A tyrosine projects from a helix of the target, a carboxymuconolactone decarboxylase-like domain-containing protein, with methionines to one side of it and a pair of lysines to the other. A helical minibinder of 73 residues is modeled against this surface. All structures and effects on binding here are computed estimates, and none has been tested by experiment.

Target: MLKARMKNPAMVIPDVMQPIYALIGAVKKSGVPARTLELVHLRASQINGCGFCVDIGAREMKKAGETDERVFAVAAWRETPYFTDAERAALALAEAATRLSDRADPVPDDVWEEAARHYDEPALAALTLQIALTNLFNRFNVTTRQIAGSARLDARAENR

Starting binder: SNVEAQMLLLFYYKRGLNAINENPDLSVKEKKELAEKAAKEVGEILGPEYAAVVEQMMQALFQYVDDLEAAKQ

This is the structural model for those sequences.
Amino acid sequence: MLKARMKNPAMVIPDVMQPIYALIGAVKKSGVPARTLELVHLRASQINGCGFCVDIGAREMKKAGETDERVFAVAAWRETPYFTDAERAALALAEAATRLSDRADPVPDDVWEEAARHYDEPALAALTLQIALTNLFNRFNVTTRQIAGSARLDARAENR
Amino acid sequence: SNVEAQMLLLFYYKRGLNAINENPDLSVKEKKELAEKAAKEVGEILGPEYAAVVEQMMQALFQYVDDLEAAKQ
């Protein structure tokens, strides 16, 4: 039987939700396409093994009109034709910035420079913040073993 | 449970943000009505014991609208 270890830390520590709302809002004001932000969220969540985050992320992408092919291919995006060059740059950045402990130069110049060809400084800051926020959610959920499908998003699913 | 409530609040907050961004030509009042709609929807799911946290989420959406308006100046 799958069971969470505790309540989500954001619901235990007072005043955590308001800063999270503000950070999400800052990303959304950046002008980075919502599709790109969701790709980055899904890919980082896959790398960190956050089943809760992957389940919600994939469902939200489908609700927003993403094709099955794009959702299924995110984990192996390099070998698929479904993503623009800008999206591929954002995905590469998300992978590198999530795998910080894997190597000494975790976000190498070629990854950064390719992202910079497609995104200006405010957009790069927003992508970086989106990756960081996603990793924050991944850490909360994985550490406390939040179970995929346990969220009350099922009430919304009945409308599909 | 609190696990479900936090995640629902985050997802309705994000859906509210997206609705506001997808309708840039709406007035400030109309954008805040989108925020109120998101709050009503999640509030119906969570129930009255969560009214205070739903209100907080709605106020965060109002702040987002005000921030967008301020950035035009």

The tyrosine is target Y21, and the starting binder meets it with L10 and Y13 from helix 1 and with M57 and A60 from helix 3. Every swap is made in the binder and judged against the current lead, which at first is the starting design.

R15D reverses a charge on helix 1, where the arginine lies near the similarly charged target K63. Predicted affinity after R15D stands far below that of the current lead. The variant has no reliable binding pose. Relieving a repulsion looks attractive, but target E60 is also nearby and may disfavor an acid.

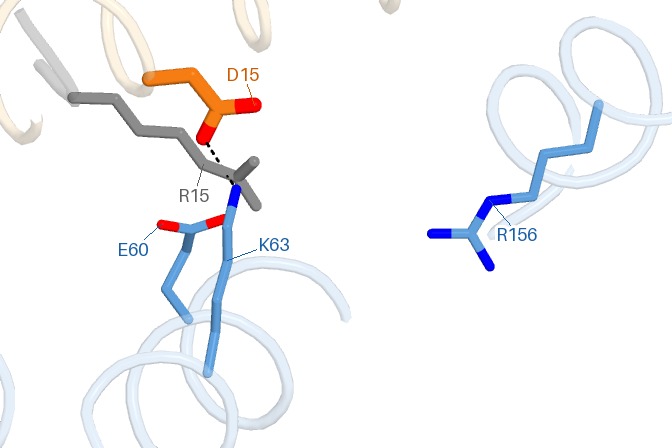
R15D beside target E60, K63 and R156, with the old side chain in gray, the new one in orange and target residues in blue. These views use one predicted model apiece and draw its polar contacts as dashes; the text counts only contacts that most of the models share.

Y12E replaces a helix 1 tyrosine that only grazes target R156. Given this swap, modeled binding drops sharply. No dependable pose emerges, despite the prospect of pairing glutamate with arginine. The tyrosine's slight contact does not explain so large a loss.

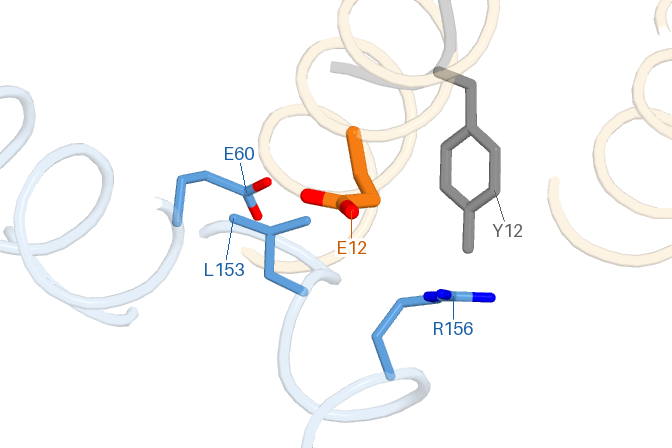
Y12E, laid onto the lead's pose, near target E60, L153 and R156.

F11R changes a helix 1 phenylalanine that rests against target I56, E60 and L153. The result is predicted to be a looser binder than the current lead. Its placement on the target is uncertain. Although E60 offers an opposite charge, the nonpolar neighbors probably make this a costly place to strip water from an arginine.

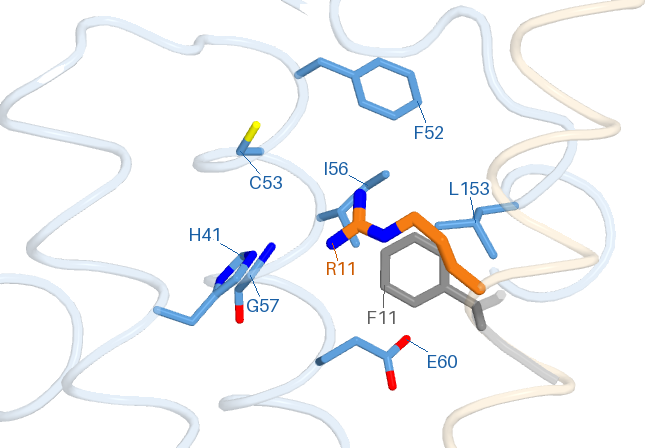
F11R, laid onto the lead's pose, among target H41, F52, I56, E60 and L153.

M57Y puts an aromatic ring on helix 3, where methionine lies against target Y21. Relative to the current lead, computed affinity decreases greatly. The model finds no convincing arrangement for the complex. A flexible methionine can mold itself to a ring, and a rigid, broader tyrosine may not fit the same space.

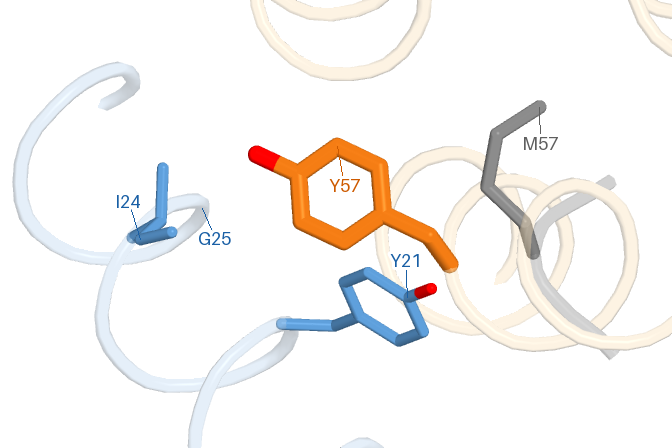
M57Y, laid onto the lead's pose, beside target Y21, I24 and G25.

Y13L removes a helix 1 tyrosine that touches target Y21 and I24 and hydrogen-bonds to the Y21 backbone. Expected affinity stands far below that of the current lead, and the pose becomes unreliable. Leucine is hydrophobic but shorter and has no hydroxyl, so the loss plausibly reflects both packing and the missing bond.

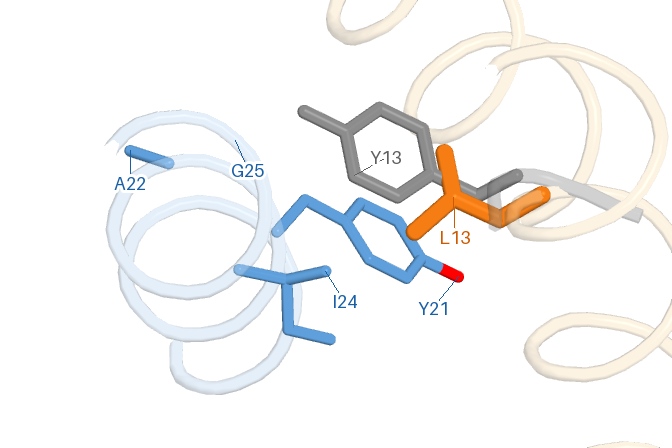
Y13L beside target Y21, A22, I24 and G25.

N2Y enlarges a residue in the binder's N-terminal loop that touches target K7. With this swap, predicted binding stays about level, and the lead is unchanged. The tyrosine makes no lasting contact, which suggests that this position contributes little.

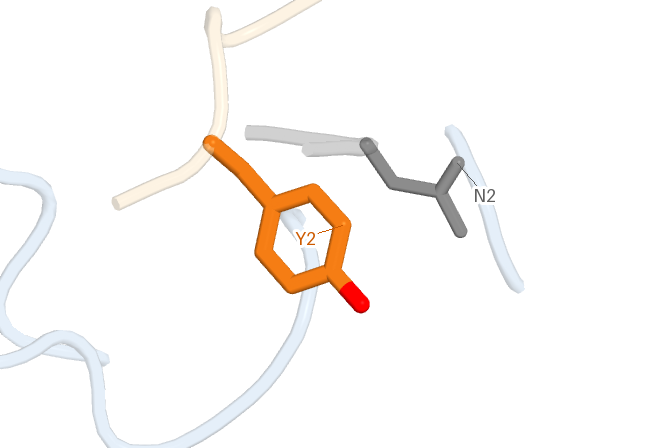
N2Y, with the old binder laid onto the new pose and no target residue close enough to draw.

Y12R returns to the tyrosine at the edge of target R156, now with a positive charge. This variant is modeled as a much looser binder than the current lead. It cannot be placed with confidence. Since both charges fare badly, the position may need an uncharged or aromatic side chain.

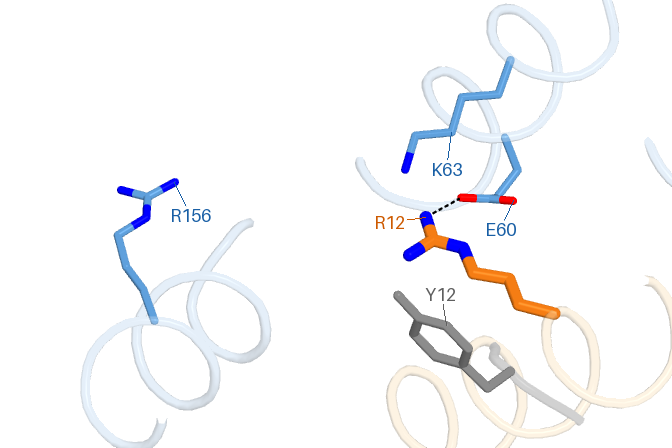
Y12R near target E60, K63 and R156.

Q6A shortens a helix 1 glutamine that hydrogen-bonds to target N8 and lies against N8, A10, M11 and M17. Predicted affinity increases greatly, and the variant becomes the current lead. Alanine keeps contact with target N8 and M11. Farther along, binder F11 reaches target G57, and binder K14 forms a salt bridge with target E38. The small, helix-favoring residue probably lets the whole helix seat better, which would outweigh the lost hydrogen bond.

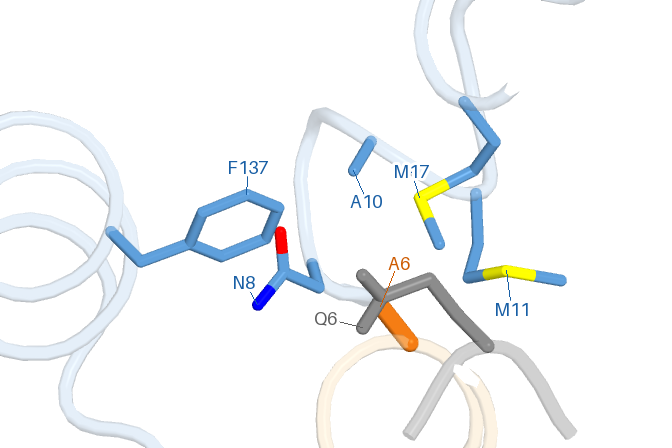
Q6A among target N8, A10, M11, M17 and F137.

Y64H alters a helix 3 tyrosine that covers target G25 and K29. Computed affinity stands far below that of the current lead, with no trustworthy pose. Glycine leaves room on a helix surface for a broad ring, and the smaller, more polar histidine may fill that room poorly.

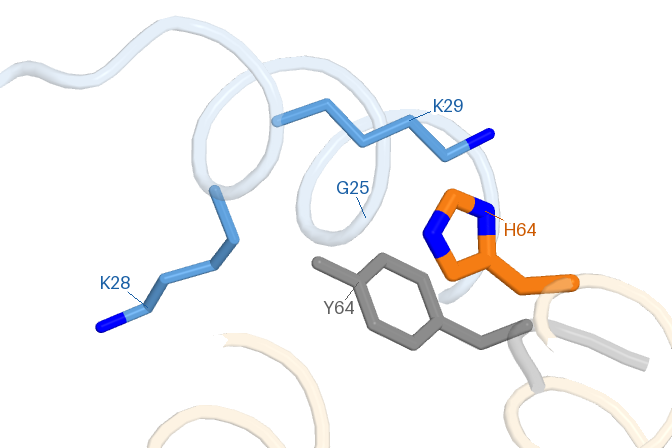
Y64H, laid onto the lead's pose, beside target G25, K28 and K29.

M57E puts an acid in place of the methionine against target Y21. Given this swap, modeled binding drops steeply. The complex has no well-defined arrangement. Taken with M57Y, this suggests that the position needs flexibility and nonpolar character together.

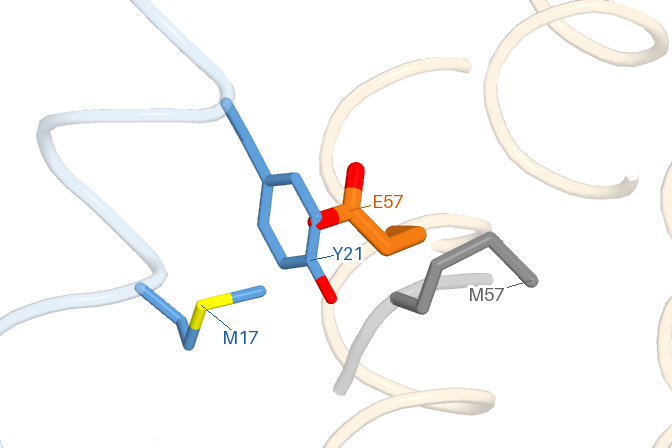
M57E, laid onto the lead's pose, near target M17 and Y21.

E4N changes a loop glutamate that, in the current lead, hydrogen-bonds to target N8 and touches F52 and Q146. The resulting design is predicted to be a tighter binder and takes the lead, carrying Q6A+E4N. Asparagine retains those contacts and adds a hydrogen bond to target N141. Binder A6 and L9 also gain contact with target M17, and binder L10 with target I20. An amide can both donate and accept hydrogen bonds, which likely suits this amide-rich patch better than a carboxylate does.

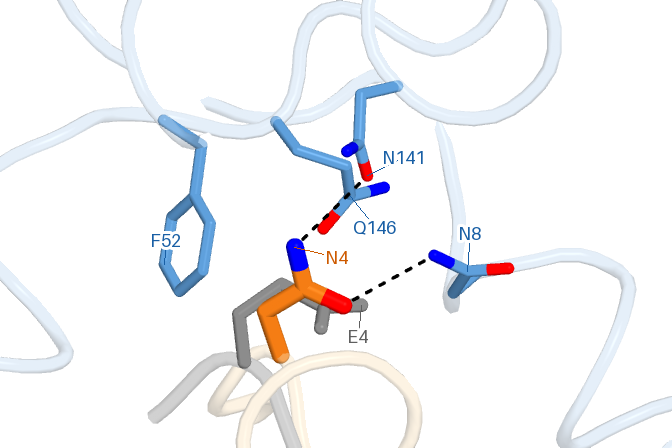
E4N among target N8, F52, N141 and Q146.

N21D adds a charge to a helix 1 residue that just brushes target K28. Predicted affinity is roughly maintained, and the swap is not kept. Aspartate forms a salt bridge with K28, which binder Y64 now touches too. At the rim of an interface, such a bridge may only repay the cost of displacing water.

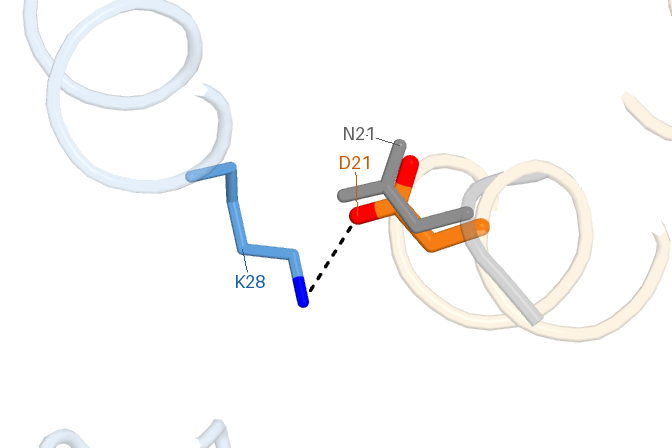
N21D beside target K28.

I45E replaces a helix 2 isoleucine that leans on target D154. Expected affinity stands about level with that of the current lead, which stays in place. Glutamate finds no stable partner, and binder L8 loses contact with target A151. These contacts with the target's loop appear to count for little in this design.

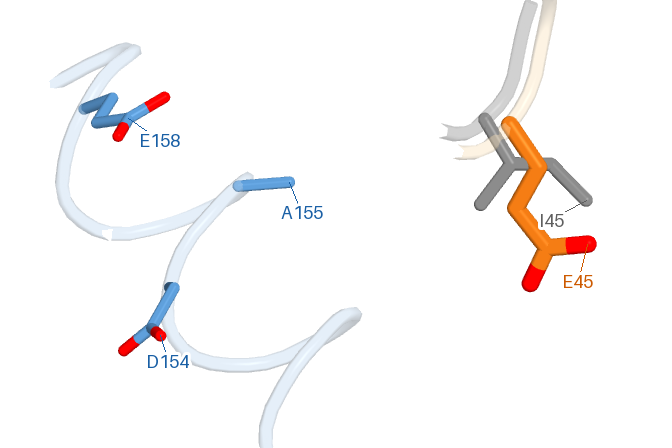
I45E near target D154, A155 and E158.

K14I makes a hydrophobic residue of the helix 1 lysine that lies along target I24. With this swap, computed binding drops markedly, and no credible pose remains. The branched isoleucine may fit poorly where a slender chain lay. Charge may also matter, given the bridge to target E38 seen after Q6A, although that bridge is not evident in the current lead.

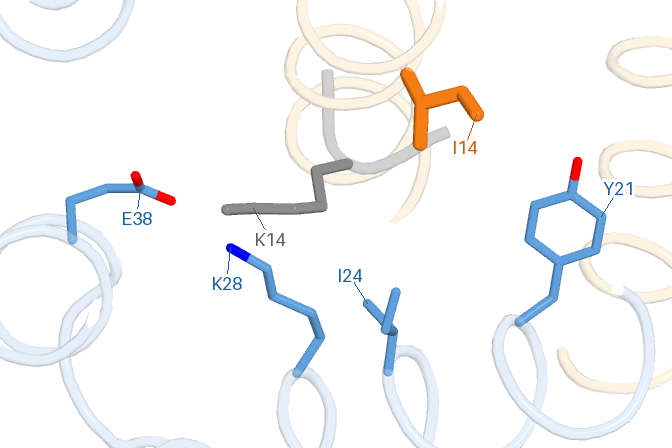
K14I, laid onto the lead's pose, near target Y21, I24, K28 and E38.

L9I moves the branch point of a helix 1 side chain that touches target M11 and M17. The variant is predicted to be about as tight a binder as the current lead and is not carried forward. Isoleucine contacts target M17 and Y21. Binder N21 and Y64 gain contacts with target K28, while binder L8 loses target A151 and the backbone of binder Q56 loses its hydrogen bond to target Q18. The gains and losses seem to cancel.

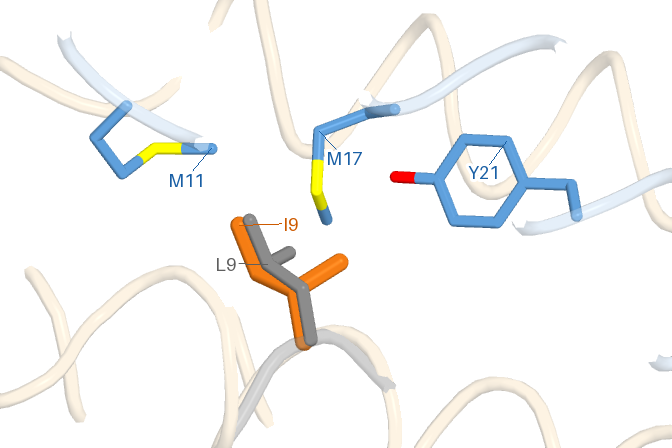
L9I beside target M11, M17 and Y21.

V53G deletes a helix 3 side chain that rests on target M11. Modeled affinity is approximately maintained, so the lead holds. Glycine only skims target Y21, and the same binder L8 and Q56 contacts disappear. Binder Y50 now meets target M11 and binder V3 meets target A151, which may compensate.

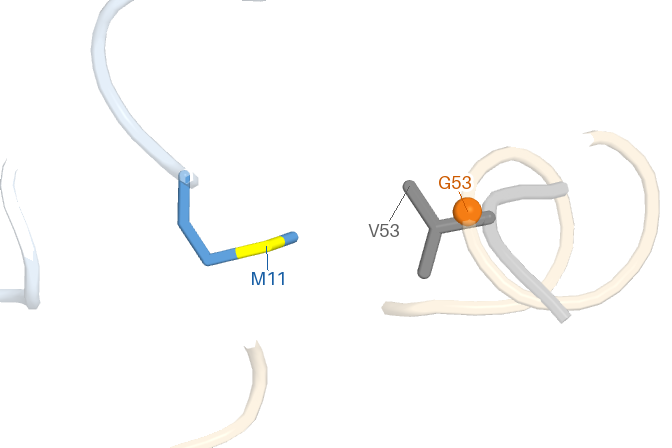
V53G beside target M11.

A6I adds bulk where alanine sits against target N8, M11 and M17. Predicted affinity stands below that of the current lead. Isoleucine keeps these partners and adds target A10, but binder M7 loses target F137, and binder L9 loses target M11 and M17. As with glutamine, a larger residue here seems to make its own contacts at the expense of the rest of the helix.

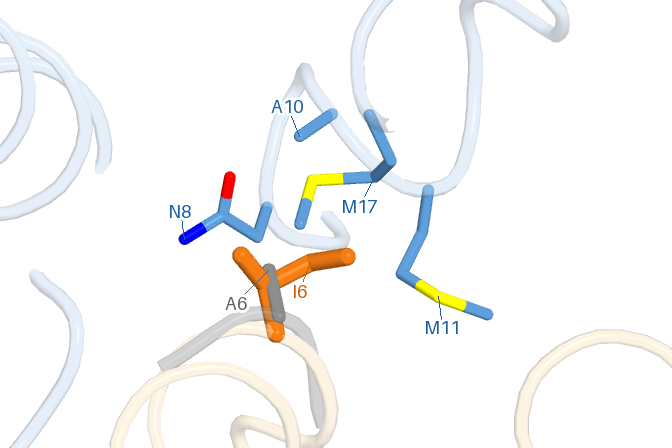
A6I among target N8, A10, M11 and M17.

F11V trims the phenylalanine that now lies against target H41, I56 and E60. Given this swap, predicted binding rises, and the variant becomes the current lead. Valine keeps I56 and E60. Binder Y12 and R15 gain hydrogen bonds to the backbone of target A155 and L153, respectively, and binder E41 touches A155. A compact nonpolar residue probably lets this target loop draw closer, without the length and charge of the arginine tried earlier.

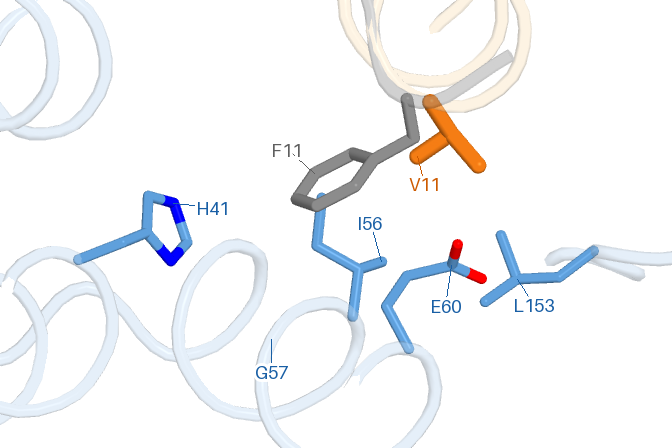
F11V among target H41, I56, G57, E60 and L153.

The best design overall carries E4N+Q6A+F11V. It is predicted to bind far better than the start, and its interface is modeled with confidence.

Final binder: SNVNAAMLLLVYYKRGLNAINENPDLSVKEKKELAEKAAKEVGEILGPEYAAVVEQMMQALFQYVDDLEAAKQ

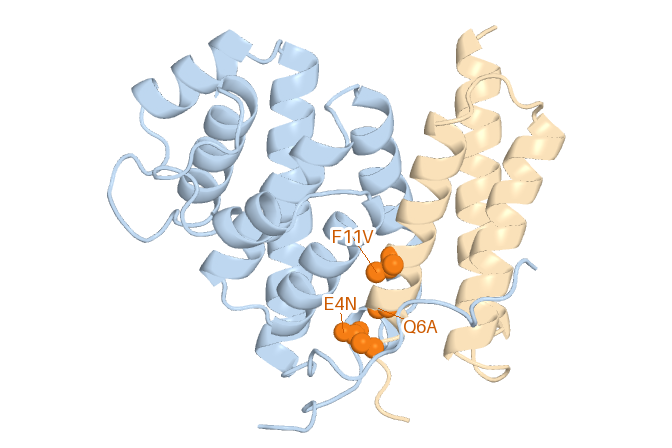
The whole final complex, with the target in pale blue, the binder in pale orange and the side chains changed by E4N+Q6A+F11V as orange spheres.

The predictions favor a binder whose helix 1 can lie close to this target. That means a neutral amide at position 4 for target N8 and N141, a small residue at position 6 beside target M11 and M17, and a compact nonpolar one at position 11 against target I56 and E60. Along the helix bearing target Y21, they favor binder Y13 with its bond to the target backbone, a flexible nonpolar M57, and the broad ring of Y64 over target G25 and K29. They also favor keeping binder Y12, K14 and R15, the last of which forms salt bridges with target E60 and D154 in the final model.

Binder positions 2, 9, 21, 45 and 53 each tolerate the one swap tried, without predicted gain. The models argue against bulk at position 6, arginine at 11, either charge at 12, leucine at 13, isoleucine at 14, an acid at 15, tyrosine or glutamate at 57, and histidine at 64. At positions 6 and 11 especially, they favor a side chain that leaves its neighbors room to reach the target.